Client: What surface of the target does the binder cover?

Consultant: Mostly loops, plus a helix and short strand segments, mixing charged and hydrophobic patches. The target is a DUF177 domain-containing protein from Actinomycetota. All structures and outcomes here come from a prediction model, so real binding may differ.

Client: The target's sequence is: MLASPLLINIAELLRRAGSIREVDRQIDAGEFDFADDRIVGGSKVDVGLTLEALTDGIVVHGTLQADWRCECRRCLRPLTGRAQVEVQELYQAVISDPDAYPITGEQLDLLEMTRENVLLAVPHAPLCRADCPGLCPQCGADLQSAPCSCSREVRDERWAVLDALKTDENQ

The starting design, a two-helix minibinder of 69 residues, is: DEKEERKERLRELLEVQKRRMKTMLKNIEEMLEKRGGRSKRLAEKLEELKKKIIEERGEFYFILKKALQ

Co-folded model of the target and the binder:
Amino acid sequence: MLASPLLINIAELLRRAGSIREVDRQIDAGEFDFADDRIVGGSKVDVGLTLEALTDGIVVHGTLQADWRCECRRCLRPLTGRAQVEVQELYQAVISDPDAYPITGEQLDLLEMTRENVLLAVPHAPLCRADCPGLCPQCGADLQSAPCSCSREVRDERWAVLDALKTDENQ
Amino acid sequence: DEKEERKERLRELLEVQKRRMKTMLKNIEEMLEKRGGRSKRLAEKLEELKKKIIEERGEFYFILKKALQ
């Protein structure tokens, strides 16, 4: 079994509050086992983190970047991009902050924290442009390419019904 | 036939979008089980994200299902 690519020995860091360590890595996306096809296969995740020792834990802050692919939520055109997320996370050996990640022994594993932050940063329902007209609800035509002859009134009526249903289903 | 080819492509895209939404919701549920079980603040944020995903993608499913009739 190969060592985790983001397992950091923190023995020295734990000896003195205020000490820091920088972690700059490019890690194959496959190492994270994202199990999400929005993450571009064969790509690298950029990890630019600073670890800072506190008296009761380690603060990890910095930037994560990952390539993503998805489709416009209205017209299904393919979209690609690069997510960039700023993180500030806490690691503790004895969990006192409910948001903290665990420390085991003198090792700090950044893998799961990075995986989670990347998955949350990748767009969930992107648009190719803010005013995308989407697909015709009658025939499925891409309305950015050319208008179709279908009735626009049917679409407007359907949206009104959908809004009413969302209101009924609201908490 | 042009209309029939478009419908078949839309069927394929609908299945991809269902799978993708299921994957996103599954990942959020796993985060809820791990850290969300300890933190009410995190759990509320993750539940709100789930609702936003469902809302933003719901119109899309409605349009696709109509077009496939």
């Amino acid at each position: 079994m190969l060592a985790s690519p983001l397992l950091i020995n923190i023995a020295e860091l734990l000896r003195r509050a205020g000490s820091i360590r920088e972690v700059d890595r490019q890690i194959d996306a496959g190492e994270f086992d994202f199990a999400d096809d929005r993450i571009v296969g064969g790509s690298k995740v950029d990890v630019g983190l600073t670890l800072e020792a506190l008296t009761d834990g380690i603060v990890v802050h910095g930037t994560l970047q990952a390539d993503w692919r998805c489709e416009c939520r209205r017209c299904l055109r393919p979209l690609t991009g690069r997510a960039q997320v700023e993180v500030q996370e806490l690691y503790q050996a004895v969990i006192s902050d409910p948001d903290a990640y665990p420390i085991t022994g003198e090792q700090l594993d950044l893998l799961e924290m990075t995986r989670e932050n990347v998955l949350l940063a990748v767009p969930h329902a992107p648009l190719c442009r803010a005013d995308c007209p989407g697909l015709c609800p009658q025939c499925g035509a891409d309305l950015q390419s050319a208008p179709c002859s279908c009735s626009r009134e049917v679409r407007d009526e359907r949206w009104a019904v959908l809004d009413a249903l969302k209101t009924d289903e609201n908490q | 036939d042009e209309k029939e080819e478009r419908k078949e492509r839309l069927r394929e895209l609908l299945e991809v979008q269902k799978r993708r939404m299921k994957t996103m919701l599954k990942n959020i549920e796993e985060m809820l089980e791990k850290r969300g079980g300890r933190s009410k603040r995190l759990a509320e944020k993750l539940e709100e994200l789930k609702k936003k995903i469902i809302e933003e993608r719901g119109e899309f499913y409605f349009i696709l299902k109509k077009a496939l009739q």

In the first candidate, the binder's Lys51, on helix 2, has no steady target contact. Does K51G impair binding?

Consultant: No, predicted binding is left intact. Glycine makes no contact either, so this side chain seems dispensable.

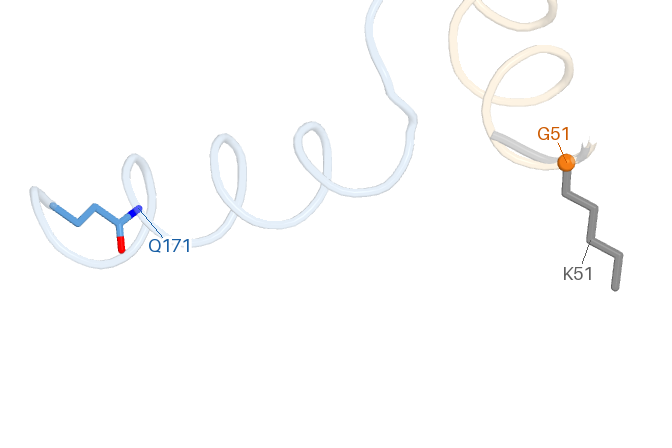
K51G near the target's Gln171, with the old side chain gray, the new one orange and target residues blue. Each close-up shows one of several predicted models, with close polar atoms joined by dashes; the description keeps to bonds found in a majority of the models.

Client: The binder's Arg57, on helix 2, hydrogen-bonds to the backbone of the target's His124. How's binding affected by R57E?

Consultant: Negatively, the model predicts. Glutamate cannot donate that hydrogen bond and finds no steady partner, which may explain it. The binder's Arg20 also loses its salt bridge to the target's Asp37.

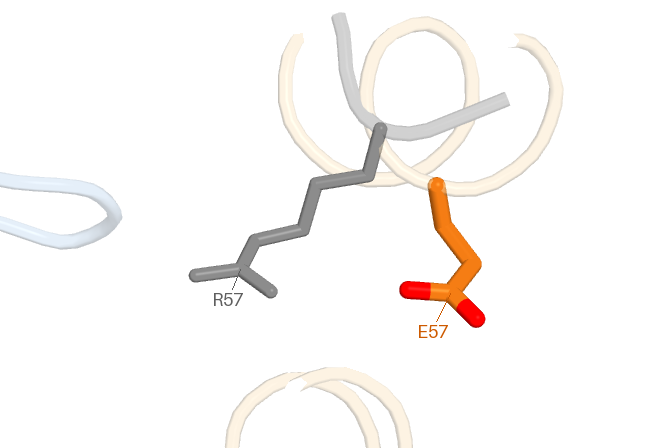
R57E, with the old binder laid onto the new pose.

Client: The binder's Ile63, late in helix 2, rests against the target's Pro137. Is the I63T variant predicted to bind weaker than the best design so far, or stronger?

Consultant: Probably neither; they are predicted to be roughly equal. Threonine gives up the contact, suggesting it contributes little.

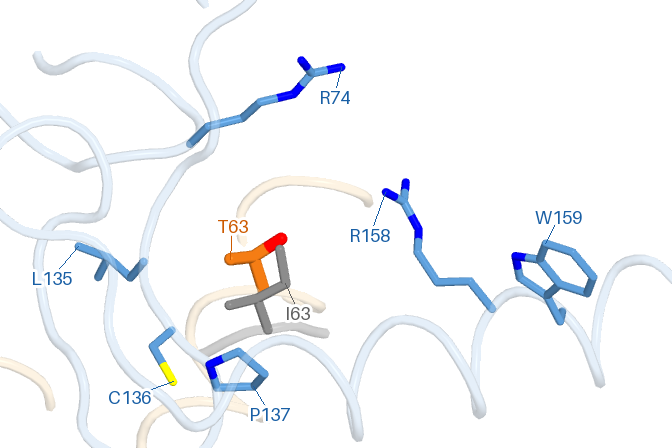
I63T beside the target's Leu135, Cys136 and Pro137.

Client: The binder's Glu55, on helix 2, has no steady partner on the target. What happens if we go with E55F?

Consultant: Nothing really; expected binding is roughly unchanged. The ring finds no target surface to settle on.

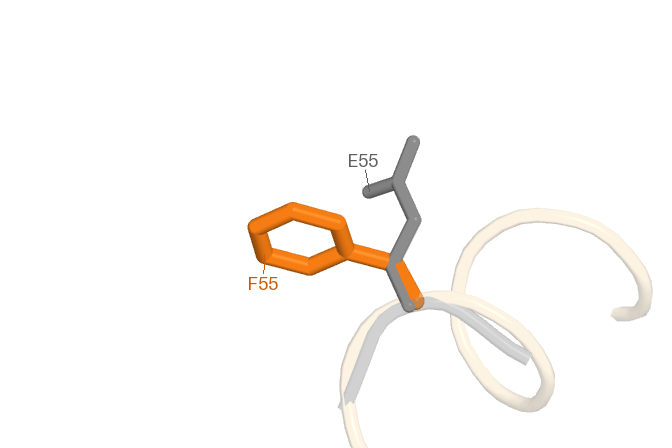
Close-up of E55F.

Client: On helix 1, the binder's Arg6 touches the target's Gly140 and Ala141, and its Thr23 touches Asp36. Its Gln17 hydrogen-bonds to the target's Glu71, and its Arg35 to Tyr101 and the Asp99 backbone. Do R6D, Q17H, T23Y and R35Y together impair binding?

Consultant: Yes, predicted binding is severely impaired. The model cannot place the binder reliably, so there are no new contacts to interpret and no single substitution to blame.

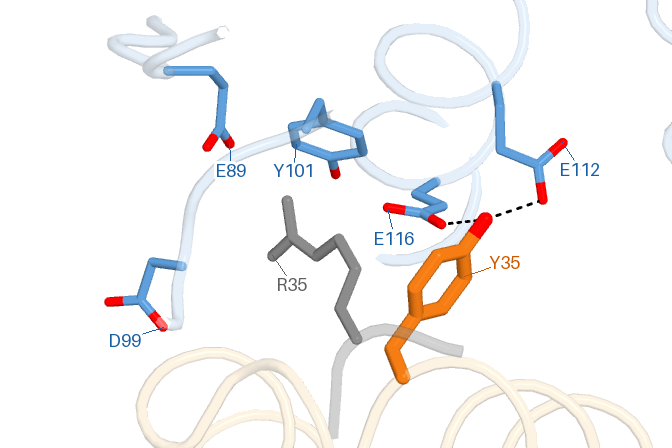
R35Y near the target's Asp99, Tyr101 and Glu116.

Client: The binder's Leu13, on helix 1, lies against the target's Leu76. How's binding affected by L13V?

Consultant: It isn't, really, in the prediction. Valine still reaches that leucine, so a smaller hydrophobic group apparently suffices here.

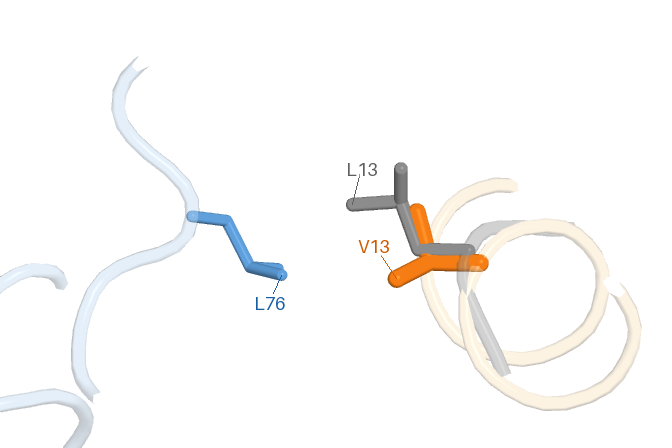
L13V beside the target's Leu76.

Client: The next candidate combines T23N, R38A, I53Q and F62D. The binder's Thr23 touches the target's Asp36, its Arg38 hydrogen-bonds to the Pro98 and Ala100 backbones, its Ile53 meets His124, and its Phe62 grazes Arg158. Would this candidate be expected to bind weaker or stronger?

Consultant: Probably neither; the predictions are about level. The binder's Ala38 still touches the target's Pro98, while the other three lack steady contacts. The pose shifts, and new contacts with the target's Leu135 may compensate.

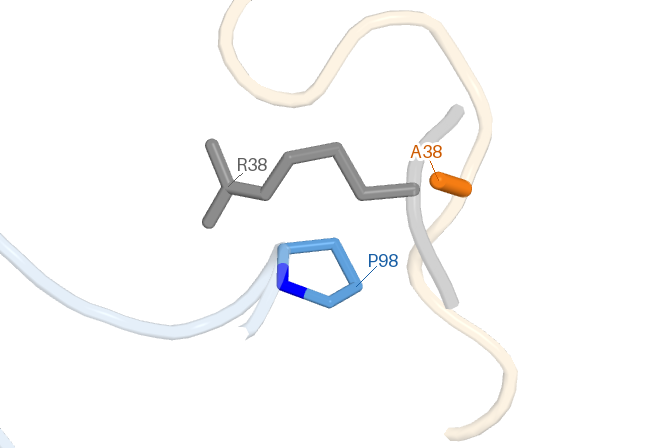
R38A beside the target's Pro98, with the old binder laid onto the new pose.

Client: What happens with R6T, L42V, E55A and R57Q? The binder's Arg6 touches the target's Gly140 and Ala141, its Leu42 brushes Asp99, its Glu55 is free, and its Arg57 bonds to the His124 backbone.

Consultant: Predicted binding gets weaker. In a shifted pose, the binder's Thr6 hydrogen-bonds to the target's Cys139 backbone, but its Gln57 only skims His124. Losing that bond again could matter, though the substitutions cannot be separated.

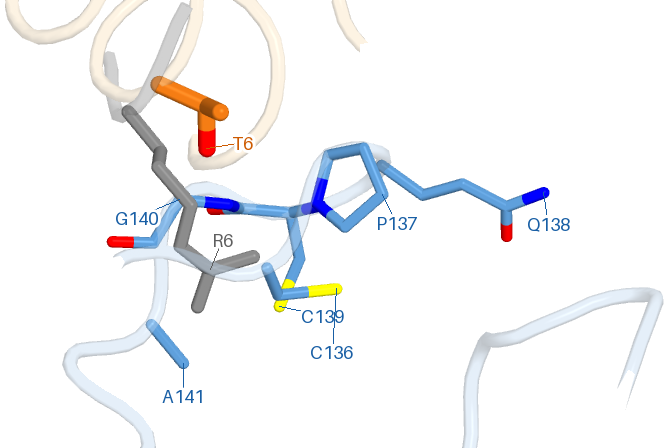
R6T near the target's Pro137, Cys139 and Gly140, with the old binder laid onto the new pose.

Client: The binder's Phe60, on helix 2, leans on the target's Arg73 and Leu76. Does F60N impair binding?

Consultant: No, it improves predicted binding, and this becomes the best design so far. Asparagine hydrogen-bonds to the target's Arg73 backbone and touches Arg74, while the binder's Leu64 now meets the target's Leu76. A small amide plausibly suits this polar loop better than a ring.

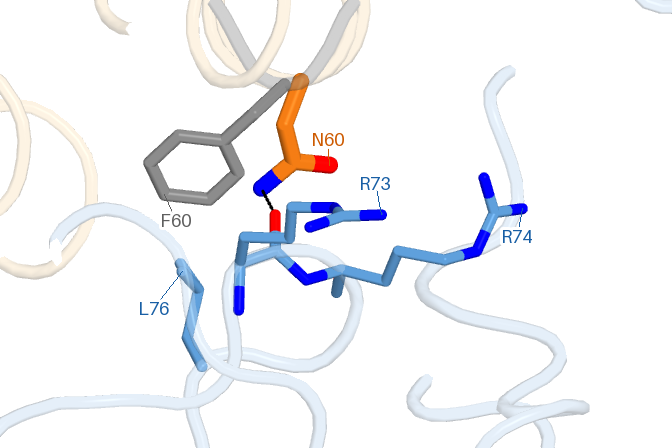
F60N beside the target's Arg73, Arg74 and Leu76.

Client: Building on that, how's binding affected by S39Y, E56I, N60I and F62L? The binder's loop residue Ser39 hydrogen-bonds to the target's Asp99, its Glu56 touches Ala125, its Asn60 holds Arg73, and its Phe62 meets Trp159.

Consultant: Very negatively, by prediction. The pose moves, the binder's Tyr39 and Ile56 hardly reach the target, and its Ile60 loses contact, though its Leu62 meets the target's Arg158. The two lost hydrogen bonds are possible causes.

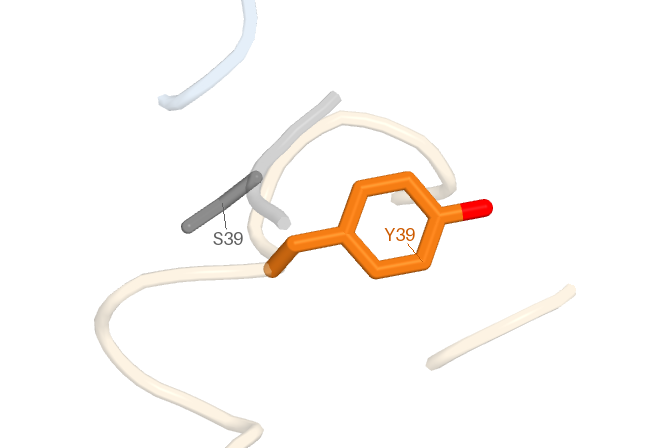
S39Y, with the old binder laid onto the new pose.

Client: Now K45R, R57W, I63T and K66R, all on helix 2. The binder's Lys45 is free, its Arg57 bonds to the target's His124 backbone, its Ile63 touches Pro137, and its Lys66 touches Trp159. Is this variant predicted to bind weaker or stronger?

Consultant: Stronger, the model predicts, so all four carry forward in the best design so far. The binder's Trp57 keeps the backbone bond and also lies against the target's Cys70, Arg73 and Ala125, while the other three touch little or nothing. The pose shifts, bringing helix 1 onto the target's Leu135 and costing the binder's Asn60 its hydrogen bond. Tryptophan offers both a donor and a broad face, a plausible explanation, but it is never tried alone.

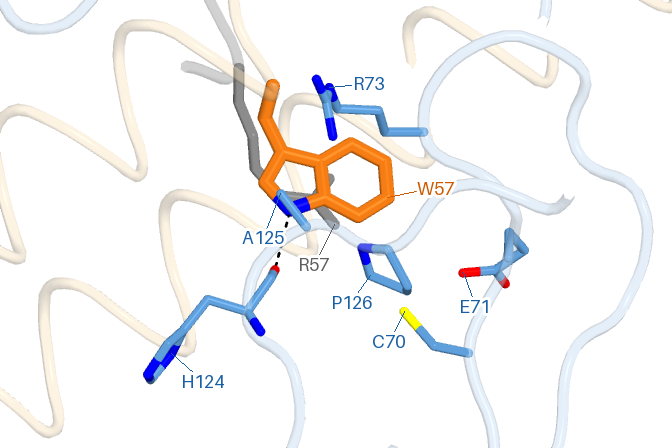
R57W among the target's Cys70, Arg73, His124 and Ala125.

Client: The binder's Leu13 now touches the target's Leu76 and Leu135. What happens if we go with L13N?

Consultant: Expected binding gets much weaker. Asparagine keeps only the contact with the target's Leu76. Since valine was tolerated in the starting design, polarity between two leucines is the likelier problem than size.

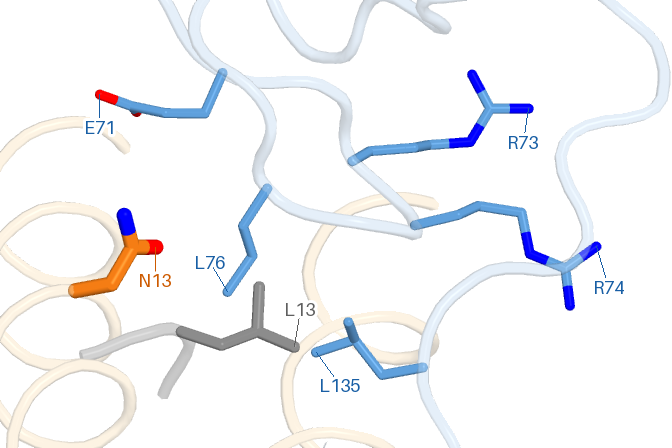
L13N near the target's Leu76 and Leu135.

Client: On helix 1, the binder's Leu10 touches the target's Leu135, Pro137 and Gly140, its Met24 meets Arg38 and His124, and its Asn27 hydrogen-bonds to Arg115. Its Lys51 is free. Do L10Q, M24L, N27E and K51L impair binding?

Consultant: Yes, predicted binding is impaired. The binder's Glu27 forms a salt bridge with the target's Arg115, but as the pose shifts, its Gln10 moves to Leu76 and its Leu24 to Leu119. Leaving their former sites may outweigh the new bridge.

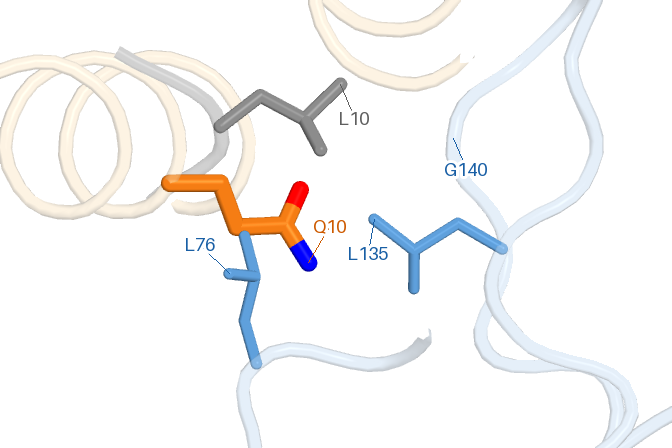
L10Q near the target's Leu76, Leu135 and Gly140, with the old binder laid onto the new pose.

Client: The binder's Tyr61, on helix 2, has no steady target contact. How's binding affected by Y61M?

Consultant: Negatively, and the predicted loss is large. Methionine has no steady contact either, so direct contacts don't explain it. The pose shifts, hinting that tyrosine may help hold the binder's shape.

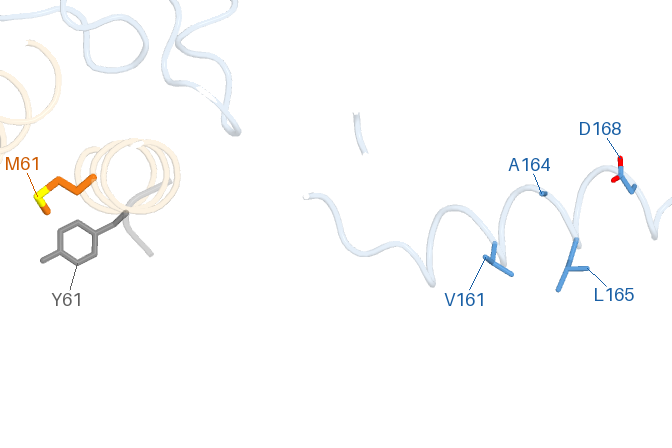
Y61M near the target's Val161, Ala164 and Leu165.

Client: The binder's Arg6 now touches the target's Cys139 and Gly140, while its Lys22, Tyr61 and Phe62 lack steady partners. Would a candidate with R6K, K22A, Y61H and F62I be expected to bind weaker or stronger?

Consultant: Much weaker, according to the prediction. None of the new residues holds the target, and the binder's Asn27 loses its bond to the target's Arg115. Replacing the binder's Tyr61 may again contribute, but that is uncertain.

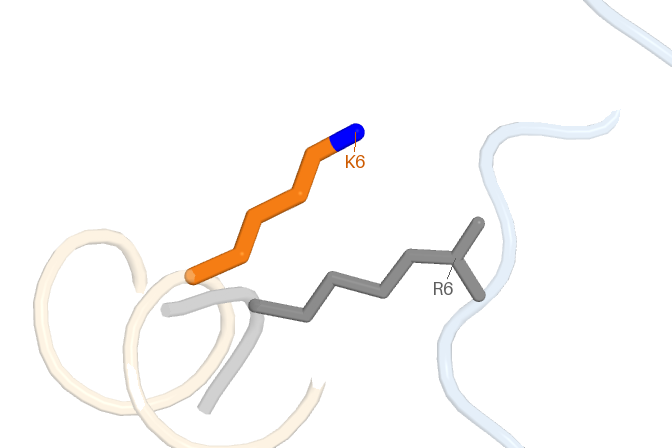
R6K, with the old binder laid onto the new pose.

Client: The binder's Met24 sits against the target's Arg38 and His124. What happens if we go with M24W?

Consultant: Predicted binding gets far weaker. Tryptophan touches the same pair, but the pose shifts and the binder's Leu10 and Leu13 lose contacts. The rigid ring may fit less well than flexible methionine.

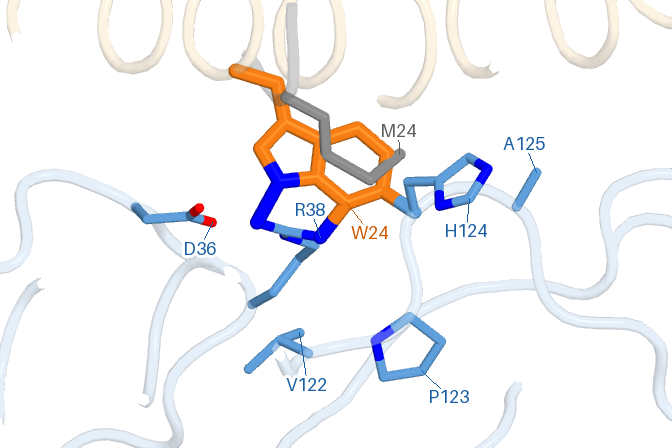
M24W beside the target's Asp36, Arg38 and His124.

Client: Do L10N, M24E, R35Q and E55A impair binding? The binder's Leu10 and Met24 sit as before, its Arg35 bonds to the target's Asp99, Tyr101 and Glu116, and its Glu55 is free.

Consultant: Yes, heavily, the model predicts. The binder's Asn10 hydrogen-bonds to the target's Gly140 backbone, and its Glu24 bonds to Arg38 and His124. However, its Gln35 loses every contact and its Trp57 loses the backbone bond. The new polar contacts may not repay those losses and the cost of shedding water.

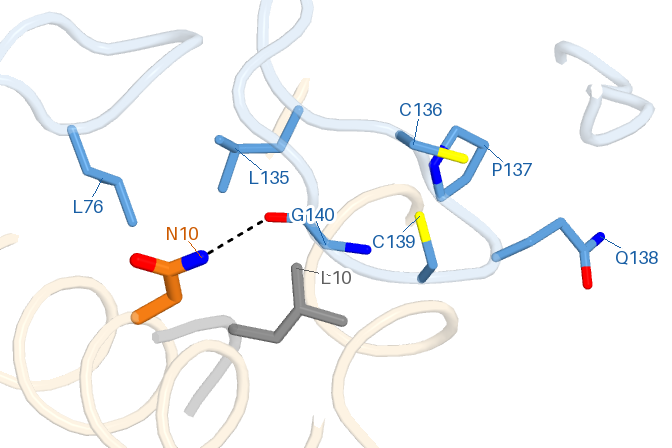
L10N near the target's Leu76, Leu135 and Gly140.

Client: The binder's Lys50, on helix 2, has no steady target contact. How's binding affected by K50R?

Consultant: Negatively, in the prediction. Arginine finds no partner either, yet the pose shifts and the binder's Leu10 and Leu13 lose contacts. Why is unclear.

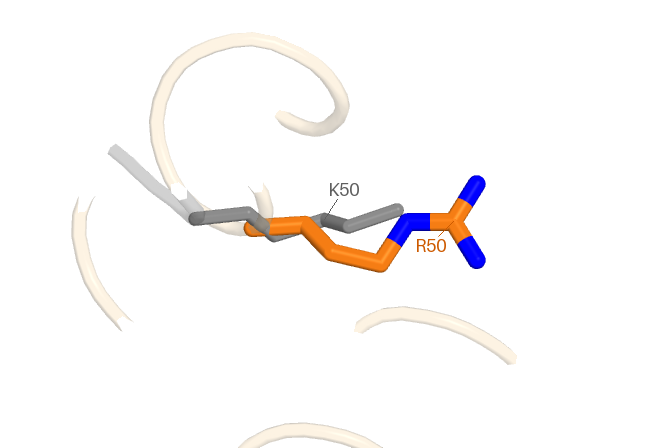
K50R, with the old binder laid onto the new pose.

Client: Which design is best overall?

Consultant: The one carrying K45R, R57W, F60N, I63T and K66R. It is predicted to bind far better than the start, with a confidently modelled interface.

Its sequence is: DEKEERKERLRELLEVQKRRMKTMLKNIEEMLEKRGGRSKRLAERLEELKKKIIEEWGENYFTLKRALQ

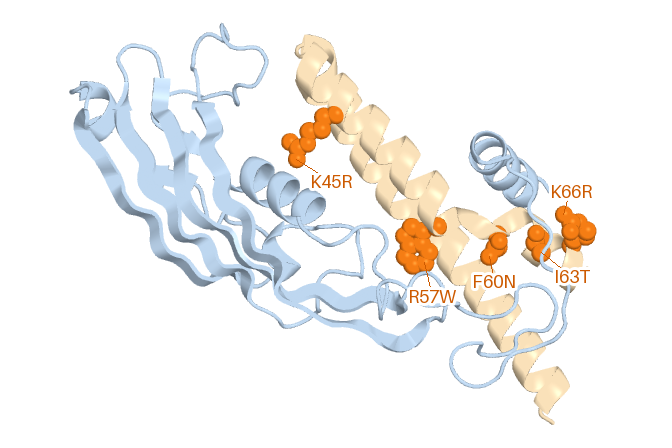
The final complex, with the target pale blue, the binder pale orange and side chains that differ from the start as orange spheres.

Client: So what does this target want from a binder?

Consultant: The predictions favor hydrophobic side chains at binder positions 10 and 13, against the target's Leu76, Leu135 and Pro137, and methionine at 24, against its Arg38 and His124. At binder position 57, they favor a hydrogen-bond donor that reaches the target's His124 backbone, with tryptophan adding broad contact. At 60, they prefer asparagine to phenylalanine, although its hydrogen bond does not persist.

The modelled interface also pairs the binder's Arg19 and Arg20 with the target's Asp37 and Glu71, and its Arg35 with Asp99, Tyr101 and Glu116, though none is tested alone. Binder positions 51, 55 and 63 appear tolerant. The predictions argue against a polar residue at 13, a bulky ring at 24, an acid at 57, and assuming that the binder's Lys50 or Tyr61 can change freely just because it lacks target contacts.